Fitting an antibody to a YozE SAM-like domain

A lone tryptophan sits on a helix of the YozE SAM-like domain-containing protein from Lysinibacillus. Its broad ring belongs to a site where hydrophobic side chains mingle with glutamates and lysines, and that site is the target for an antibody Fv. Every structure and binding effect described here is a computational prediction, with no measurement behind it.

The target sequence is: MTVNHASVLTKEYFISYLTLIMKSREYTLPQAESFALDFFFKGDNERYGLSTWFQFEKATKEIKEKLFENEVC

The starting antibody is: VH: QVQLVESGGGVVQPGRSLRLSCAASGFTFKNNAMHWVRQAPGKGLEWVAVITQLSGTTYSVDSVKGRFTISRDNSKNTLFLQMNSLRAEDTAVYYCAKAPGFSSTFHGMDVWGQGTTVTVSS VL: QSVLTQPPSVSAAPGQKVTISCSGSSSNIGYYYVSWYQQLPGTAPKLLIYDNNKRPSGIPDRFSGSKSGTSTTLGITGLQTGDEADYYCGTEDIRSSQGVFGGGTKLTVL

Co-folded model of the target and the binder:
Amino acid sequence: MTVNHASVLTKEYFISYLTLIMKSREYTLPQAESFALDFFFKGDNERYGLSTWFQFEKATKEIKEKLFENEVC
Amino acid sequence: QVQLVESGGGVVQPGRSLRLSCAASGFTFKNNAMHWVRQAPGKGLEWVAVITQLSGTTYSVDSVKGRFTISRDNSKNTLFLQMNSLRAEDTAVYYCAKAPGFSSTFHGMDVWGQGTTVTVSS
Amino acid sequence: QSVLTQPPSVSAAPGQKVTISCSGSSSNIGYYYVSWYQQLPGTAPKLLIYDNNKRPSGIPDRFSGSKSGTSTTLGITGLQTGDEADYYCGTEDIRSSQGVFGGGTKLTVL
């Protein structure tokens, strides 16, 4: 699916995107991130602007922190 | 050519400070996470710290928390390690190392500098 | 104490095969990509294997990596005297978000 609006490419969008990939493909976070870099960003972190990339980084950080909490619990 | 060159090492007394620099060239510095790794004489590698690309999120090994600060200046392609309250056990060769690609998760360290030596002794 | 456990040393004759093991846990090797590094005497470490089993450009195919569960293995075939070095496994630990290395393995080629 092609997204044409930078305003919809939020941290929350990327949490949903990465979580769906992790569940549907049984990927770990690193594998889902690699998938997104290859297929969503097409190897170019500036494809949708640097602010979008920052939202993606925030999303991966939040997912990572949740995994740590679940691992402890 | 991708290249990393560390500087700022030296001999200092315990309790003193040093600032290490790592000059980067041959790649888009802002797009890569950067690491410091140290190696005490005759010992193995010890990971010290990482700073992520654009967001500048940092993590460090417990033994240096509160004393060492990793930072970067993306406009100057330079990585830093501010080392305060140095102890004898901080004596090591300090390497800077580059993560590959854009990922914020660990994929290894593909380019290393030659290291700068820090000696902490009275 | 290193988080990842490697044998302190291994040895083999030129032309033979050696494997170097690295054991961790579900929070590091079991979750993240693993890398291997070669450190020749007096030099900086060099990446040999990344993402469990991939070789960077310039690394000959006689170096191989594998991962199973919470363990990873570096394989070296056709041993040469120039392979005499220290070898380290490395990864990240999800609990601390810190990089971690094994204690290193000294390879002697006899």

Heavy and light chain residues carry the prefixes H: and L:, target residues have none, and numbering runs sequentially along each chain. Each variant is built from the best design so far, the parent, and compared with it.

At the start, the tryptophan, W53, touches H:L54 in CDR-H2 and H:F102 in CDR-H3. H:S103, H:S104 and H:T105 hydrogen bond to E33, while the tyrosines of CDR-L1 gather around T28, L29 and P30. In CDR-L3, L:I94 rests on L67 and L:R95 on E71. Salt bridges join H:K30 to E46 and L:E92 to K64.

The variant containing H:G101T, H:H107Y and L:I94F is predicted to bind more loosely. In the parent's CDR-H3, H:G101 has no steady contact and H:H107 only grazes S34, while L:I94 lies against L67. All three swaps add bulk, but the variant has no reliable pose to show which is responsible. The starting design remains the parent.

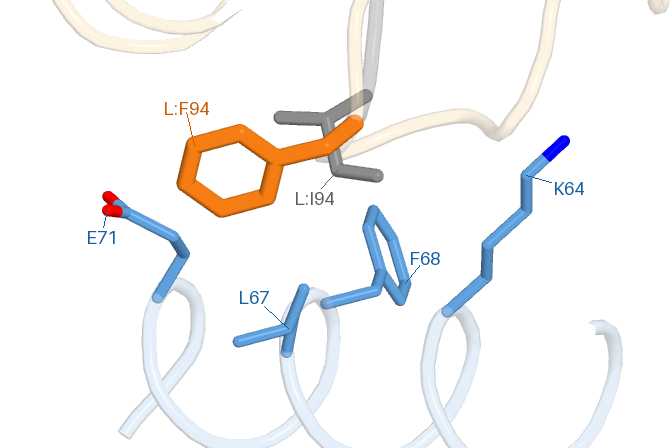
L:I94F, with the old side chain in gray, the new one in orange, and target residues K64, L67, F68 and E71 in blue. Here and below, any dashes link polar atoms that lie close in one sampled model; only those that persist from model to model count as bonds in the text.

What L:Y31R and L:R95V produce is weaker predicted binding. The parent's L:Y31 lies across T28 and L67 and hydrogen bonds to the backbone of L29, and L:R95 reaches E71. The new contacts are uncertain, though losing either the ring or the long arginine could plausibly loosen the light chain's hold.

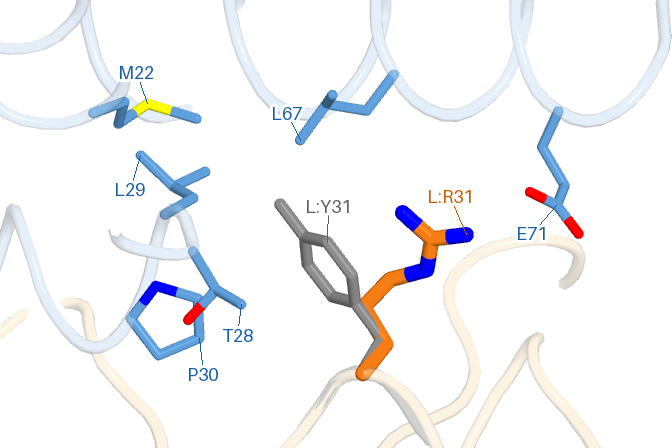
L:Y31R near T28, L29, P30 and L67, with the variant laid onto the parent's pose.

Together, H:T105R, L:S26H and L:I94Y make for a worse predicted binder. Before the swaps, H:T105 touches P30 and hydrogen bonds to E33, L:I94 meets L67, and L:S26 in CDR-L1 has no lasting partner. Arginine may be too long to stand in for threonine, but the variant cannot be placed with confidence, so the cause stays open.

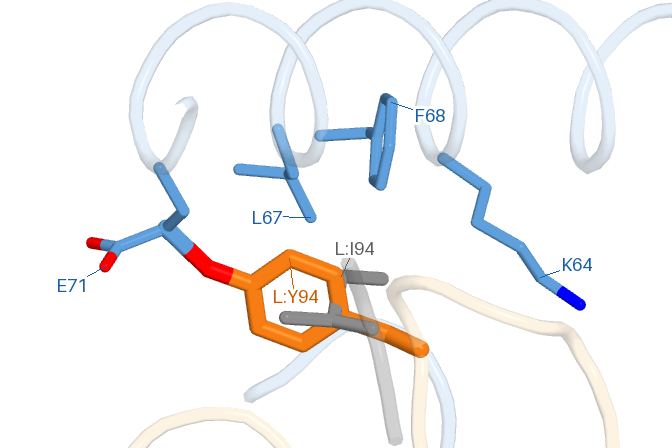
L:I94Y beside K64, L67, F68 and E71.

With H:G56V and H:H107Y, predicted affinity improves. The glycine in CDR-H2 has no steady contact, whereas valine nestles against F54, E57 and K58. A small branched hydrocarbon suits both an aromatic ring and the carbon stems of charged side chains. In CDR-H3, H:Y107 settles on P30, where histidine only brushed S34.

Elsewhere, H:L54 gains a backbone hydrogen bond to E57, H:Y59 meets K64 and L:Y33 meets Q31, although H:T105 loses a hydrogen bond to E33. The two swaps share the credit, and both pass into the new parent.

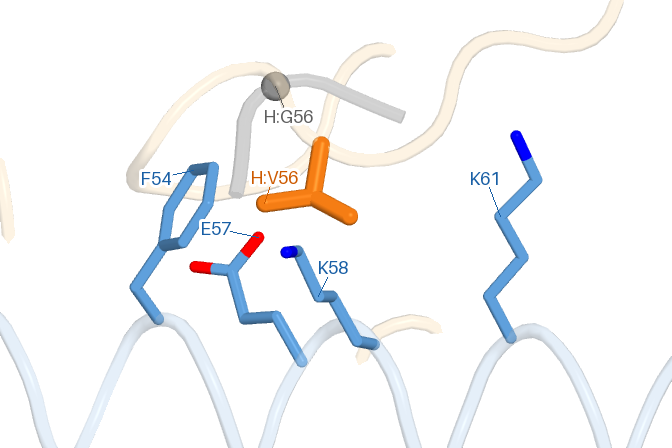
H:G56V among F54, E57, K58 and K61, with the old binder laid onto the new pose.

The sequence containing H:T52R, H:F102P and H:T105L is predicted to bind far more loosely. In the parent, H:T52 in CDR-H2 hydrogen bonds to E57, H:F102 spreads over L37, D44, N45 and W53, and H:T105 touches P30. No dependable pose emerges. Proline removes a large ring and restricts the backbone, which makes it a suspect, but the other swaps may matter too.

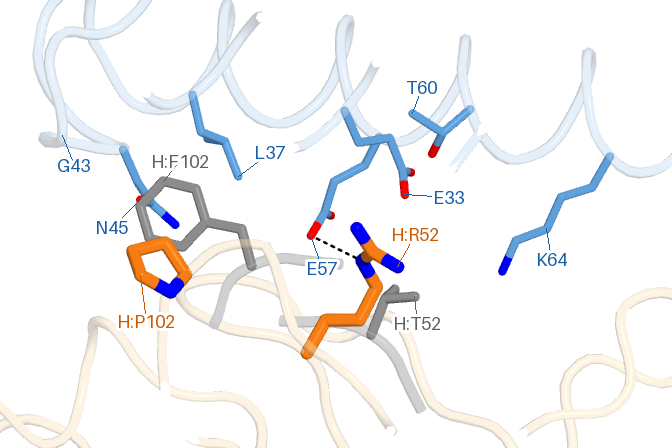
H:F102P and H:T52R, with target residues including L37, G43, N45 and E57.

What H:V56G, L:Y31I and L:I94V produce is much weaker computed binding. The reversion removes the valine that lay against F54, E57 and K58, while the light chain swaps shrink side chains that both rested on L67. Lost packing is a reasonable explanation, though the variant's own contacts are unresolved.

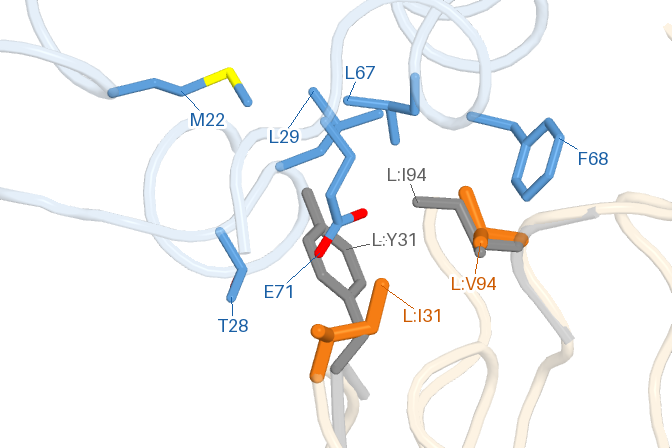
L:Y31I and L:I94V near T28, L29, L67 and F68, with the variant laid onto the parent's pose.

Against this target, H:Y107I and L:I94D make for a worse predicted binder. H:I107 still touches P30. L:D94, however, leaves L67 and sits against E71, bringing negative charges together, and neighboring L:R95 loses its contact with F68. Repulsion and lost hydrophobic contact probably contribute, although the heavy chain swap cannot be cleared.

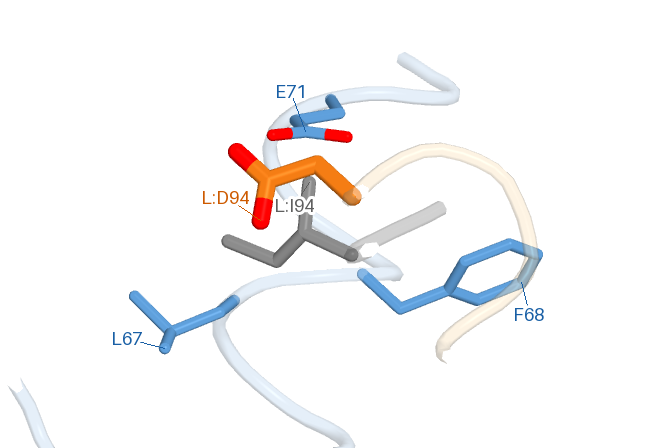
L:I94D beside L67, F68 and E71.

With H:L54I and H:T105F, predicted affinity falls. H:L54 spans L50, W53, F54 and E57. Isoleucine keeps the backbone hydrogen bond to E57, but its packing narrows to W53 and F54, perhaps because it branches closer to the backbone. H:F105 reaches beyond P30 to L29, E33 and K64, while H:F102 comes away from W53. The wider reach evidently does not make up for the other changes.

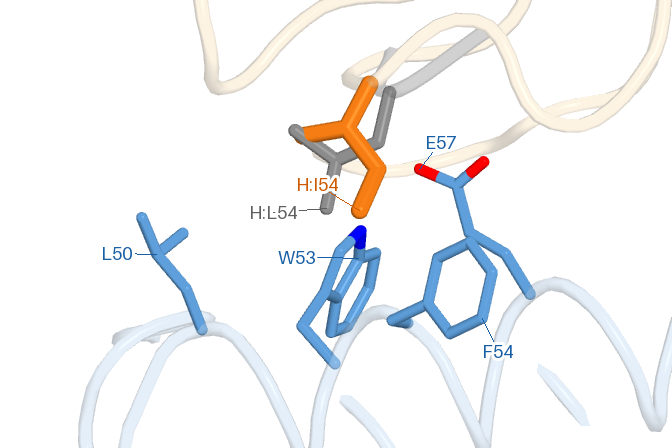
H:L54I with L50, W53, F54 and E57.

The variant containing H:Q53H and H:V56Q is expected to bind far more loosely. Both swaps are in CDR-H2, where H:Q53 only skims W53 and E57 but H:V56 sits against F54, E57 and K58. A longer, polar glutamine may suit that spot poorly. Without a trustworthy pose, and with the histidine arriving alongside, this remains an inference.

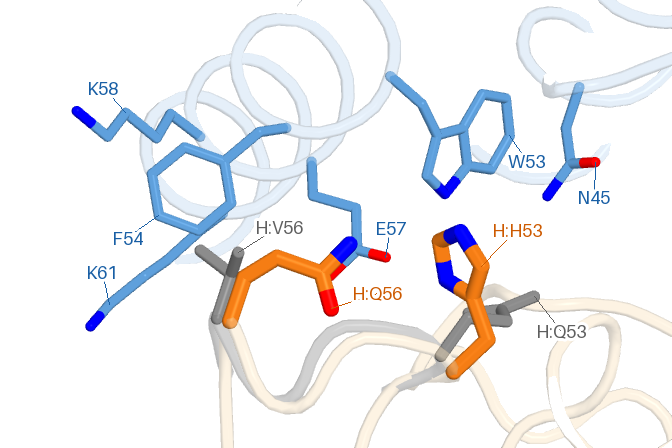
H:V56Q and H:Q53H near W53, F54, E57 and K58, with the variant laid onto the parent's pose.

What H:Y107F and L:I94F produce is tighter predicted binding. Lacking the hydroxyl, H:F107 no longer holds steady contact with P30. L:F94 extends from L67 to F68 and E71, a sensible setting for an aromatic ring, and H:Y59 gains a hydrogen bond to E65. The same L:I94F swap was part of the first variant, which lost ground, so its companions appear to matter. This pair is carried into the new parent.

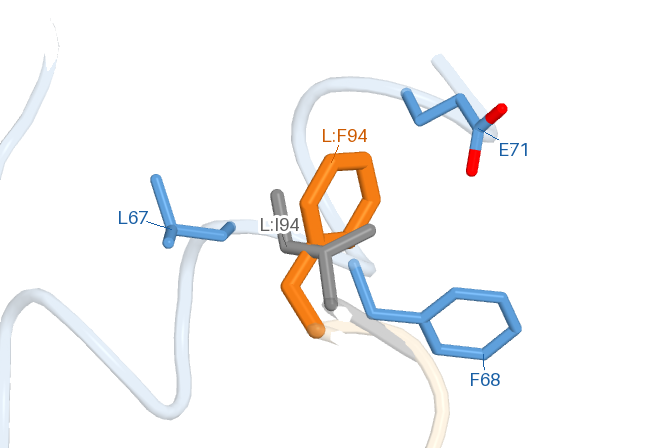
L:I94F with L67, F68 and E71.

Together, H:T105A and L:S27H make for a worse predicted binder. In this parent H:T105 hydrogen bonds to E33, whereas alanine has no hydroxyl and only grazes P30 and E33. In CDR-L1, L:H27 turns serine's faint touch on E71 into packing and a hydrogen bond. However, the bonds from H:S104 to E33 and H:Y59 to E65 disappear, and L:F94 slips off F68. Those losses seem to outweigh the gain.

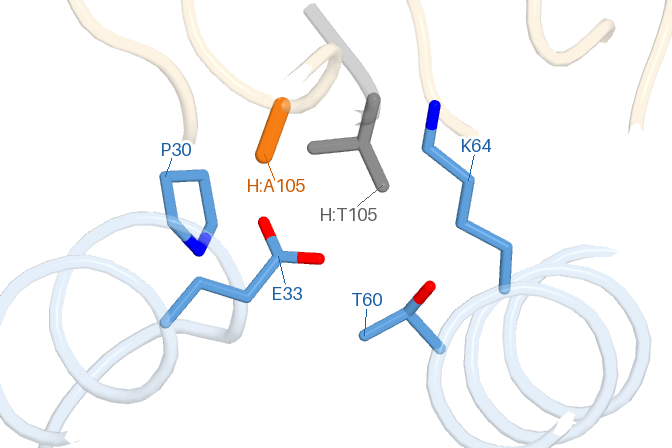
H:T105A among P30, E33, T60 and K64.

With L:F94V and L:R95I, predicted affinity drops sharply. Valine keeps L67 but falls short of F68 and E71. Isoleucine still touches F68, as arginine did, but cannot form its salt bridge with E71. CDR-L3 thus gives up both coverage and charge pairing on this helix, which likely explains the large drop.

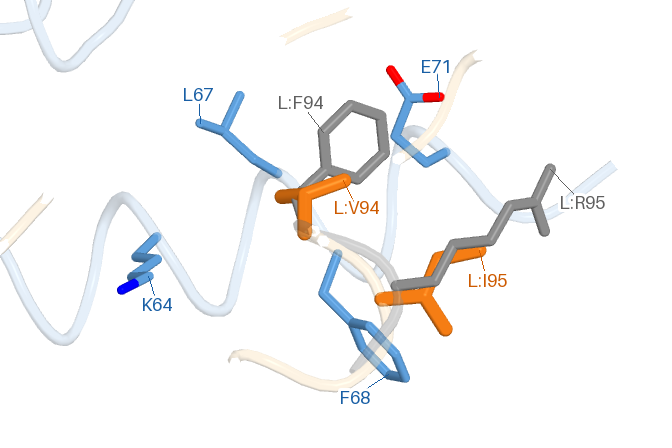
L:F94V and L:R95I beside K64, L67, F68 and E71.

The sequence containing H:F106L and L:Y32R is predicted to bind much more loosely. Both original rings, one in CDR-H3 and one in CDR-L1, lie against P30. Aromatic faces pair well with proline, so removing them may undo an important anchor. The variant's placement is too uncertain to confirm that.

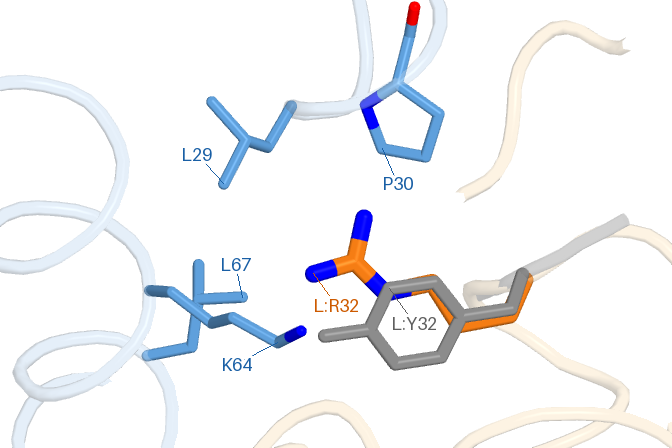
L:Y32R near L29, P30, K64 and L67, with the variant laid onto the parent's pose.

What H:T105R and L:R95T produce is weaker modelled binding. Arginine might look like a natural partner for E33, but H:R105 hydrogen bonds to S34 instead, giving up threonine's bond to the glutamate. L:T95 loses the salt bridge to E71 and scarcely reaches F68. Either loss could account for the result.

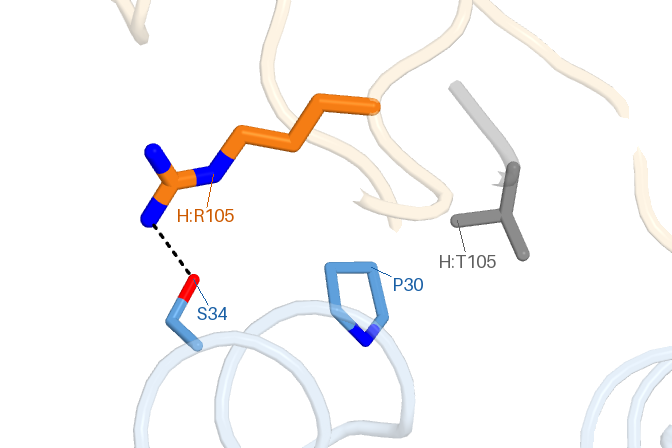
H:T105R with P30 and S34, with the old binder laid onto the new pose.

Against this target, H:P100I, L:Y33F and L:S96T make for a better predicted binder. L:F33 touches both P30 and Q31, where this parent's tyrosine touches only P30. Neither H:100 in CDR-H3 nor L:96 in CDR-L3 makes steady contact before or after, so any effect there is presumably on loop shape. H:Q53 gains contact with W53, while L:F94 loses F68. These modest shifts do not fully explain the gain. All three swaps enter the new parent.

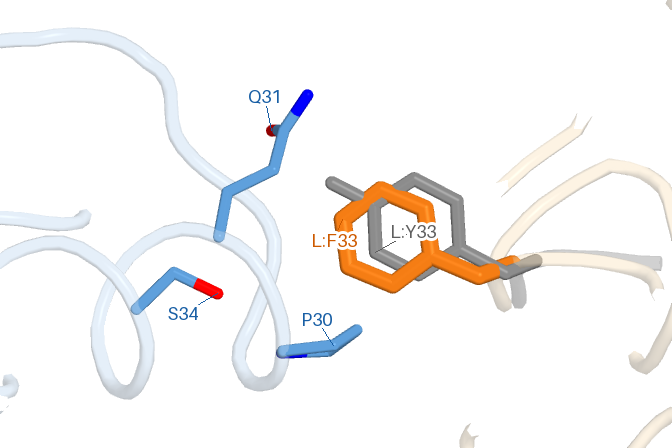
L:Y33F beside P30, Q31 and S34.

With H:T28N, H:K30N and L:R95M, predicted affinity is about the same. In CDR-H1, H:28 brushes E46 either way, and H:N30 trades lysine's salt bridge with E46 and contact with L50 for a hydrogen bond to E46 and a backbone hydrogen bond to N45. L:M95 keeps F68 but loses the E71 salt bridge, while H:V56 gains a backbone hydrogen bond to E57. The new bonds may offset the lost charge pairs, and the parent stays.

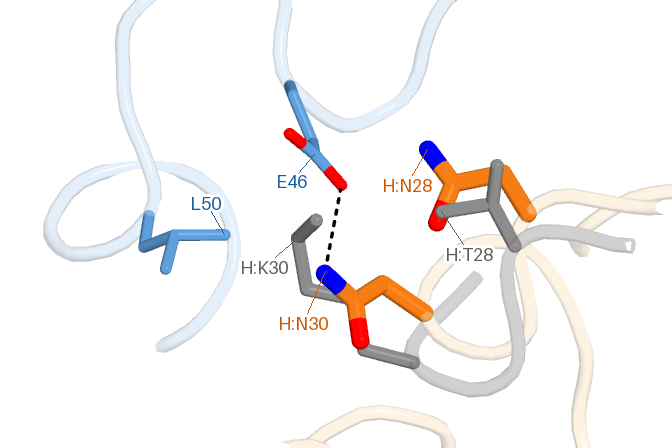
H:K30N and H:T28N with E46 and L50.

The best design overall therefore differs from the start by H:G56V, H:P100I, H:H107F, L:Y33F, L:I94F and L:S96T. It is predicted to bind far better than the starting antibody, and its interface is modelled with confidence.

Its sequence is: VH: QVQLVESGGGVVQPGRSLRLSCAASGFTFKNNAMHWVRQAPGKGLEWVAVITQLSVTTYSVDSVKGRFTISRDNSKNTLFLQMNSLRAEDTAVYYCAKAIGFSSTFFGMDVWGQGTTVTVSS VL: QSVLTQPPSVSAAPGQKVTISCSGSSSNIGYYFVSWYQQLPGTAPKLLIYDNNKRPSGIPDRFSGSKSGTSTTLGITGLQTGDEADYYCGTEDFRTSQGVFGGGTKLTVL

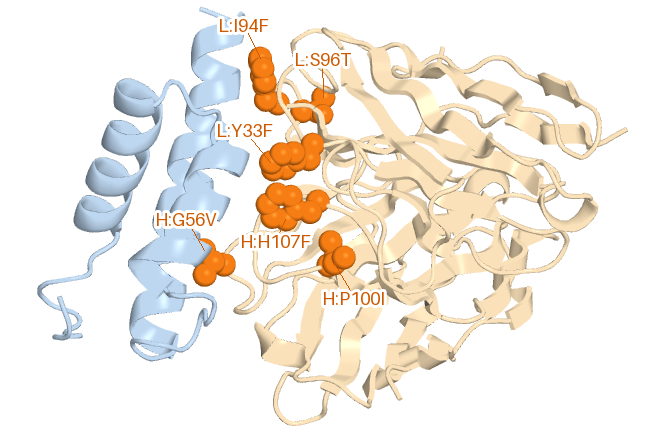
The whole final complex, with the target in pale blue, the binder in pale orange and side chains that differ from the start as orange spheres.

On the helix carrying W53, the predictions favor hydrophobic side chains of a particular shape: leucine at H:54 across L50, W53 and F54, and valine at H:56 against F54, E57 and K58. Around P30 they favor aromatic rings at L:31, L:32 and L:33, and probably H:106. Near L67 and E71, the best design carries phenylalanine at L:94, with arginine at L:95 reaching F68. Because the swaps always come in groups, each preference is an inference.

Polar partners complete the predicted interface. The small hydroxyl side chains of H:S104 and H:T105 serve E33, H:T52 serves E57, H:Y59 serves E65, and L:E92 pairs with K64. The salt bridges from H:K30 to E46 and L:R95 to E71 look more negotiable, since a variant with asparagine and methionine there holds level.

The predictions disfavor combinations that put glycine or glutamine at H:56, put valine or an acid at L:94, replace the threonine at H:105, or strip the rings from H:102 or from around P30. What they favor is close hydrophobic packing on the helices, with hydrogen bond donors of suitable length facing the glutamates.